The target is a LuxR-family regulatory protein from an unclassified Paenibacillus, possibly just one domain of it: MLPLISDSLGLTERENEVISGILRGFSNKEMAQALFASPYTVQDHLKSIFLKTGLNSRRELIWQLHIKYSLNS

The starting binder is a nanobody of 125 residues, numbered sequentially along its chain: QVQLQESGGGLVQPGGSLRLSCAASGFPVEYLRMGWFRQAPGKEREFVAASGTRGGPPNYADSVKGRFTISTDNAKNTVYLQMNSLNSGDTAVYYCAAGPFLFTNFRNEKTIDYWGQGTQVTVSS

Modelled complex:
């Protein structure tokens, strides 16, 4: 189960859906199908996501998940 | 695994200043939302300050605005809290707090994944 994305970043609901797809391992093409959108629309969402978060890649988005589940047990 | 170590607490006179430091290890602070909470005896822990999202403005509790300043030094992997014009209401244990900025909202303490052990600040005459 994915954690809730912070609402302090100004992300739209659609942008949150794209981030969730990336964190589940979906490609841009797979996300476009799932969201009933064009691949160009997914790319535009990704550009906005990177601008709003300051992250520069899908890998950095995935690192955010890794940091959260890097347990101090 | 992220670990946080606070320092810089102590005894200070009213009107005085103090600078707290929080050294992070295990991940670069540029990928973290960093901030400070405090807890006075018998009270619930309360938000003090949070760094902004990668170049964005910091956030402060109303009770400390204009007196406290949060800053980060990415090269030292450290966040600071400069506390000026201290008064008796600022006496508390101060905790450094962190989490990945995508999932961490300092307005909701339950979203915070990593906490320091705390450093005591005492303001007395």

The site combines the target's N-terminal loop, around P3 to L9, with helical residues I19 and L23, the turn around G54 and L55, and a helix bearing W63, Q64, I67 and K68. The binder's CDR3 sits between the N-terminal loop and that helix, CDR1 lies along the helix, and CDR2 reaches the turn. All structures and binding effects here are computed, with no experimental measurement behind them.

The first variant, F103→V in CDR3, ranks far below the starting design. The binder's F103 rests against target P3, I5, L23, Q64, L65 and K68, whereas with valine the model finds no reliable binding arrangement. A short, branched side chain probably cannot span this broad, largely nonpolar pocket.

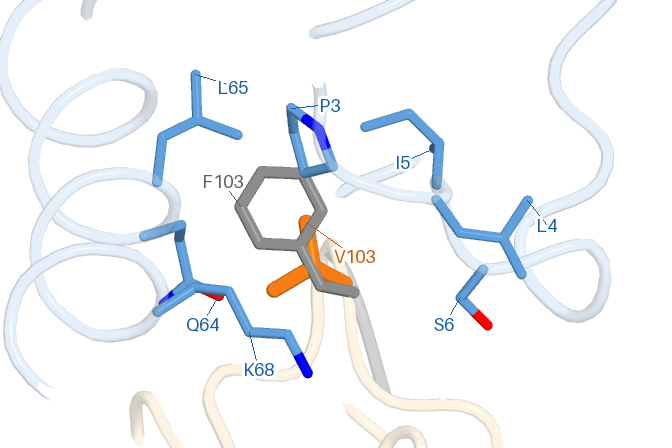
F103→V near target P3, I5, L65 and K68, with the old side chain gray, the new one orange and target residues blue. Each close-up shows one of several predicted models, with close polar atoms joined by dashes; some don't hold up in repeat predictions, and the text doesn't count them.

Combining F103→R with Y114→F also gives a much poorer predicted binder, with no dependable placement. Arginine brings a positive charge to the pocket beside target K68, while phenylalanine lacks the hydroxyl that lets binder Y114 hydrogen-bond to the backbone of target I67. Either could be costly.

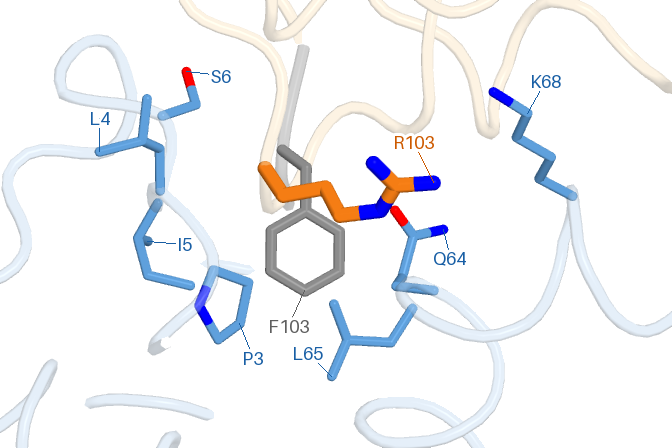
F103→R among target P3, I5, Q64, L65 and K68.

With G56→L in CDR2 and F101→L in CDR3, the nanobody is more likely to bind, by the model. Binder G56 had no consistent contact, and leucine there meets target L9. L101 loses the phenylalanine's packing against target T53 and Q64 but keeps its contact with L55 and its backbone hydrogen bond to Q64. Nearby, binder T53 and R54 gain hydrogen bonds to the target's K52 backbone and N56, respectively. CDR2 may be settling closer, though neither substitution can be credited alone. Both enter the running best.

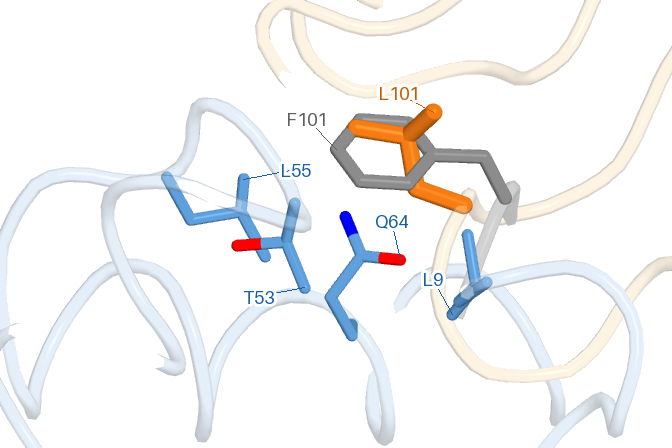
F101→L beside target L9, T53, L55 and Q64.

F103→L scores far below that new running best. The pocket contacts from target P3 to K68 give way to an uncertain pose. Leucine is hydrophobic too, so this suggests that the pocket needs the size and flat shape of the ring as well.

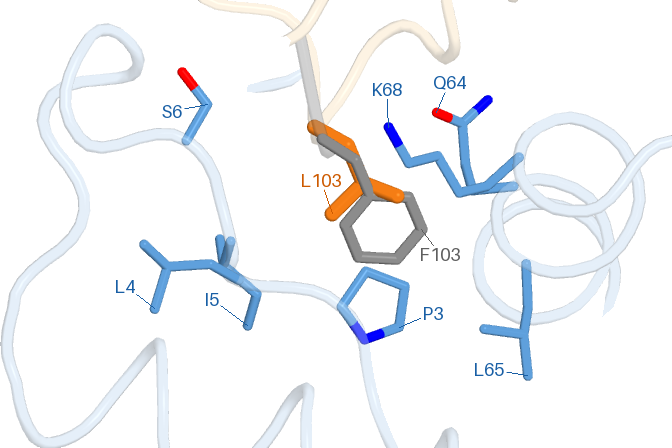
F103→L laid onto the earlier pose, near target P3, I5, L65 and K68.

Next door, L102→V makes binding much less likely, by the model. Binder L102 touches target I19 and Q64 while its backbone hydrogen-bonds to S6 and Q64. The valine variant cannot be placed with confidence, perhaps because a shorter side chain branching close to the backbone fits this recess poorly.

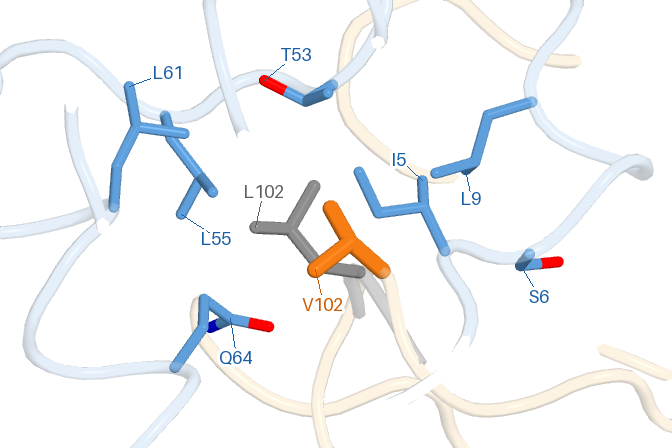
L102→V laid onto the earlier pose, among target I5, S6, L55, L61 and Q64.

The pair G55→Q and F103→S ranks much lower and yields no trustworthy complex. Binder G55 had shared a backbone hydrogen bond with target L51, and glutamine adds bulk at that close approach. Serine's failure to fill the F103 pocket may be explanation enough, so this says little about position 55.

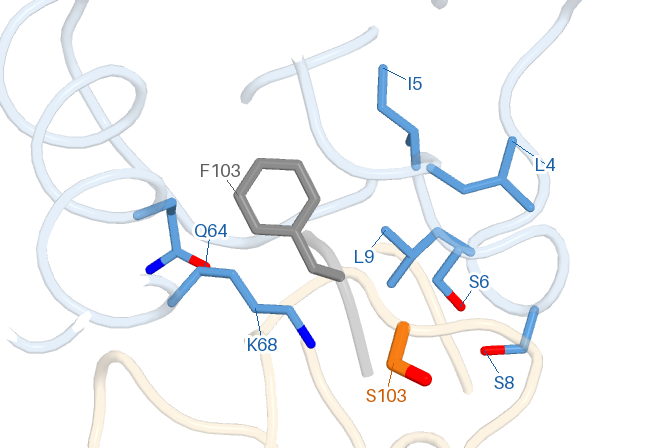
F103→S laid onto the earlier pose, near target I5, S6, Q64 and K68.

In CDR1, Y31→W produces a better predicted binder. Tyrosine lay against target L55 and E60 and hydrogen-bonded to E60. Tryptophan gives up that bond but keeps the packing and the backbone bond to Q64, and extends to W63 and I67. Binder R54 also picks up contact with target L51, and binder L102 with target L55. Covering more of the helix with a larger ring seems to outweigh the lost polar contact. W31 is carried forward.

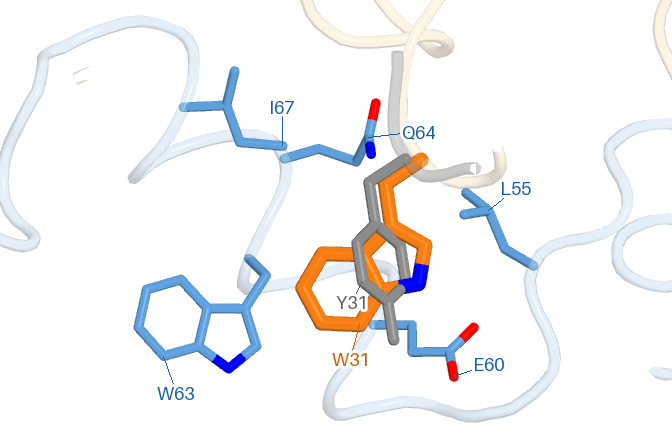
Y31→W against target L55, E60, W63, Q64 and I67.

F27→L together with L102→Y scores far below the running best, and the pose becomes unreliable. Binder F27 had covered target W63 and I67, while L102 was enclosed by I19, L55, L61 and Q64. Leucine offers the helix less surface, and tyrosine may crowd the recess, but their effects cannot be separated.

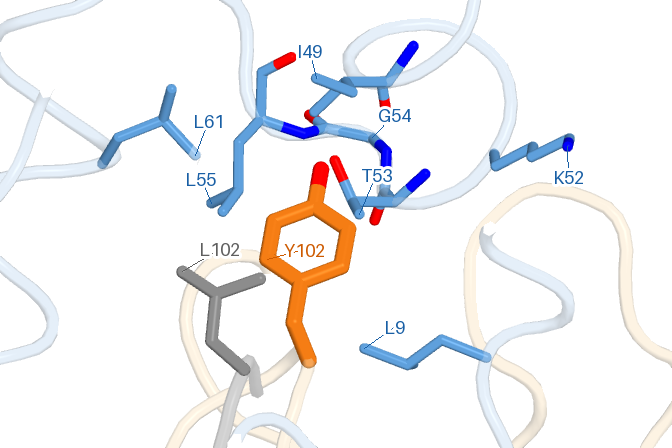
L102→Y laid onto the earlier pose, near target L9, T53, L55 and L61.

A variant carrying L32→D and T104→S is far less likely to bind, by the model, which again settles on no clear arrangement. Aspartate puts a charge where binder L32 touched the hydrophobic target I67. Binder T104 had bonded to target S6 through its backbone, which serine could in principle still do. That makes aspartate the likelier cause, though it is not tested alone.

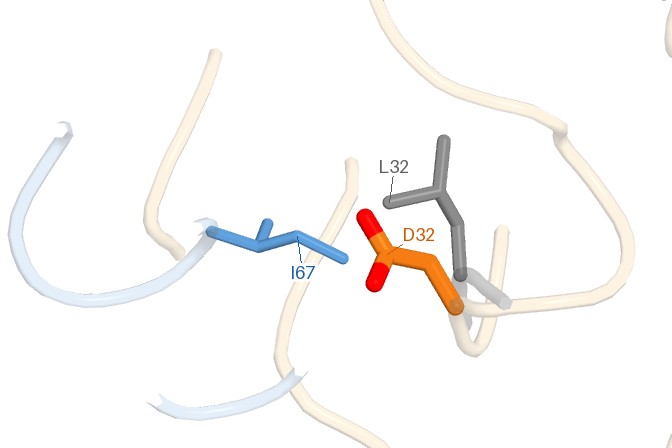
L32→D laid onto the earlier pose, beside target I67.

Making both F27→V and L32→V ranks lower. Binder V27 keeps contact with target I67 but loses W63, and V32 only grazes I67. Farther off, binder T53 and R54 lose packing against the target, and binder L101 trades target L9 for L55. The two smaller side chains probably leave the helix less well covered.

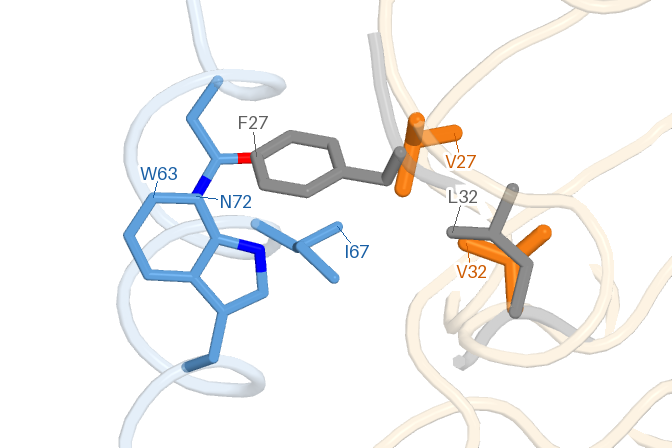
F27→V and L32→V beside target W63, I67 and N72.

L102→M gives a far poorer predicted binder. The leucine's contacts with target I19, L55, L61 and Q64 have no reliably modelled counterpart. Methionine is similar in volume but unbranched and more flexible, so, taken with valine, it suggests that the recess selects for leucine's particular shape.

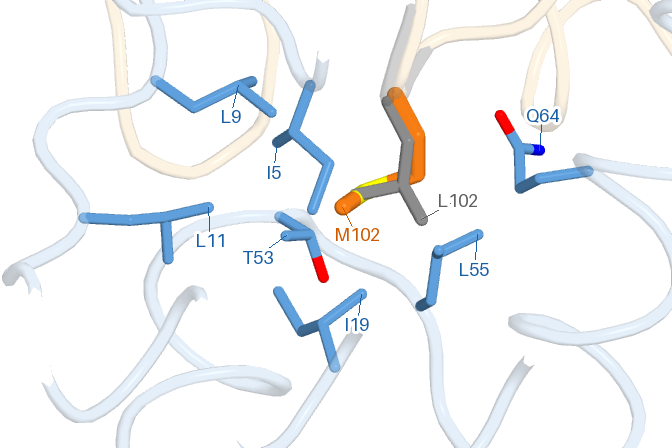
L102→M among target I5, L9, I19, L55 and Q64.

E30→S in CDR1 with T111→N in CDR3 scores above the running best. Both positions are peripheral: before and after, binder residue 30 only brushes target L55 and binder residue 111 only brushes target K68. The contacts do not explain the gain. Both substitutions are kept.

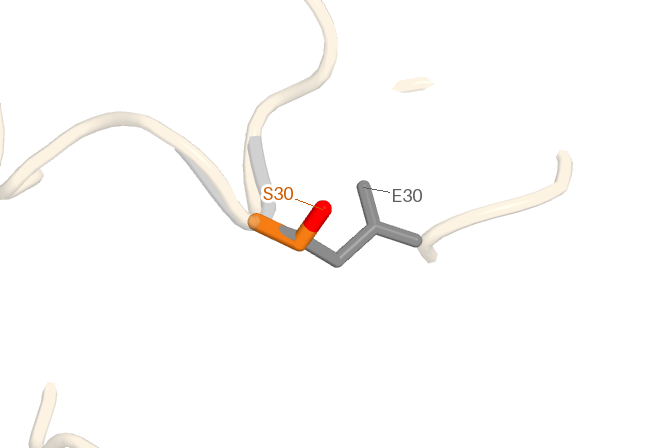
E30→S, with no target residue close enough to be drawn.

T53→N paired with F103→Y ranks far lower. Binder T53 had hydrogen-bonded to the target's K52 backbone and leaned on the target's own T53, and asparagine makes only glancing contact there. Y103 stays in the pocket, gaining target L4 but losing L23. Binder W31, G55 and N105 also lose contacts. The added hydroxyl may keep the ring from seating fully, although the asparagine could share the blame.

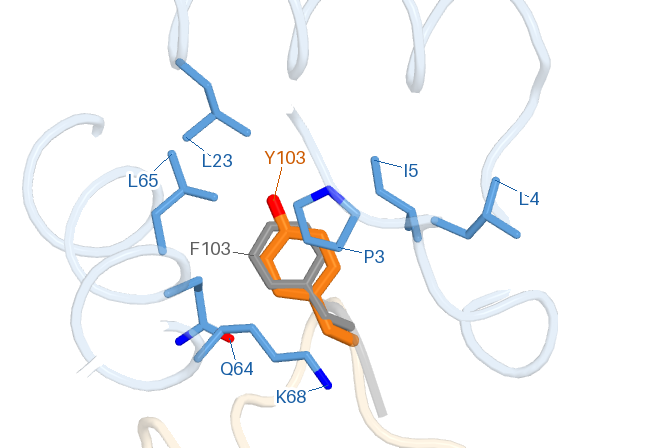
F103→Y among target P3, L4, I5, L23, L65 and K68.

Replacing two arginines, through R33→L and R54→Y, makes the nanobody a much poorer predicted binder. Binder L33 loses the hydrogen bond to target S8 and finds no lasting substitute. Y54 still lies against target L51 and G54, but without arginine's hydrogen bonds to the G54 backbone and N56. Binder T53, G55 and L102 lose contacts as well. Packing alone apparently does not replace these polar links, though the loss cannot be assigned to one arginine.

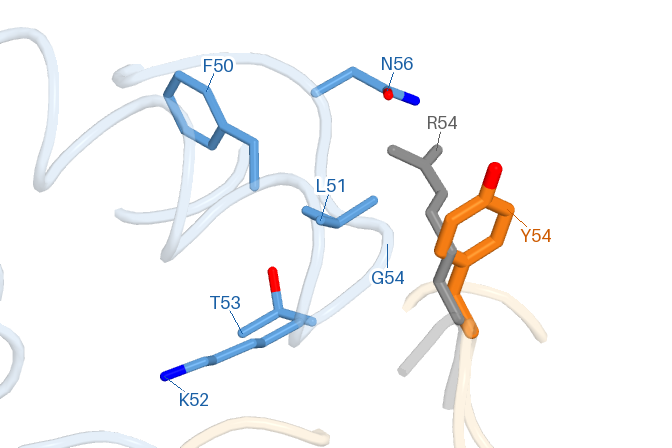
R54→Y near target L51, K52, G54 and N56.

F103→S with Y114→H scores far below the running best, without a convincing pose. Serine again removes the ring from the pocket around target I5, L23 and L65, and histidine may be too short to reach the target's I67 backbone as binder Y114 did. Position 103 alone could account for the result.

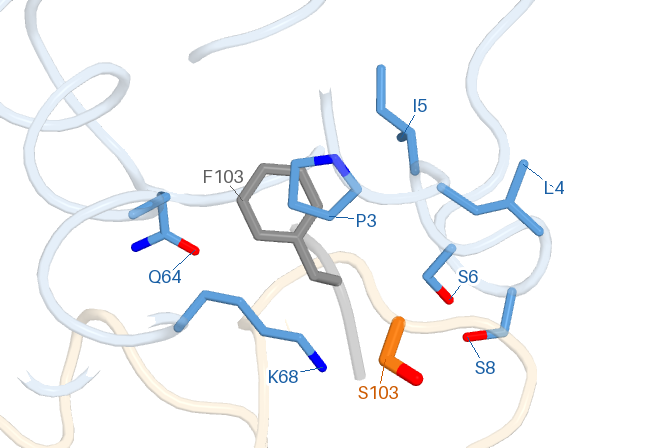
F103→S laid onto the earlier pose, near target P3, I5, Q64 and K68.

G55→A in CDR2 ranks higher. Glycine had shared a backbone hydrogen bond with target K52, whereas alanine rests against target L9. Binder T53 leaves target K52 and T53 to touch L9 and bond to the S8 backbone. Binder R54 gains a bond to the target's L51 backbone, while binder R33 loses its bond to S8. The added methyl group seems to favor a repositioned loop that covers L9 better, and it is kept.

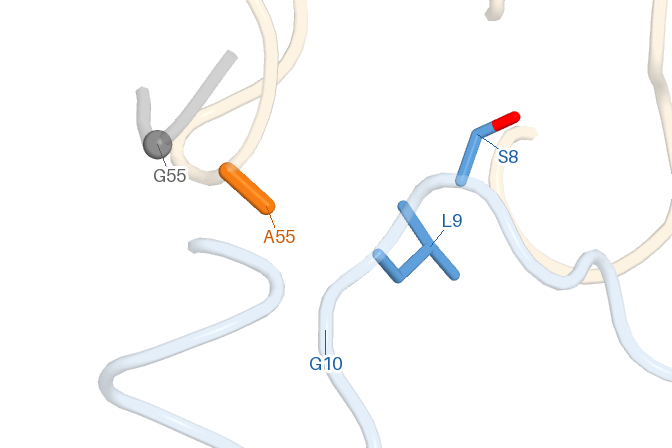
G55→A near target S8, L9 and G10, with the old binder laid onto the new pose.

The best design overall carries E30→S, Y31→W, G55→A, G56→L, F101→L and T111→N. It ranks far above the start, and its interface is predicted with confidence: QVQLQESGGGLVQPGGSLRLSCAASGFPVSWLRMGWFRQAPGKEREFVAASGTRALPPNYADSVKGRFTISTDNAKNTVYLQMNSLNSGDTAVYYCAAGPLLFTNFRNEKNIDYWGQGTQVTVSS

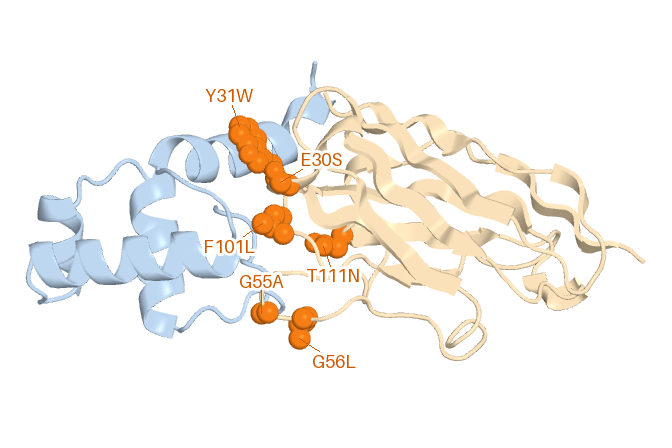
The whole final complex, with the target pale blue, the binder pale orange and side chains that differ from the start as orange spheres.

For this target, the predictions favor a precisely shaped hydrophobic core in CDR3. Binder F103 fills the pocket around target P3, I5, L23 and L65, and binder L102 fits against target I19 and L55, with the backbone of positions 101 and 102 tied to target Q64 and that of 102 also to S6. Every variant altering 102 or 103 ranks far lower, even those with conservative replacements, so both are best left alone.

Along the helix, the predictions favor broad nonpolar cover of target W63 and I67: tryptophan at binder 31, phenylalanine at 27 and leucine at 32. Variants that shrink this patch or add charge to it fare worse. In CDR2, alanine at 55 suits target L9, and leucine at 56 is favored as part of a pair with leucine at 101.

Around the rim, the favored design keeps polar partners: binder T53 and R54 for the target's exposed backbone, Y114 for the I67 backbone, and salt bridges from binder D113 to target K68 and binder R107 to target D7. These are not tested singly, so the predictions support preserving them less firmly than they support the core.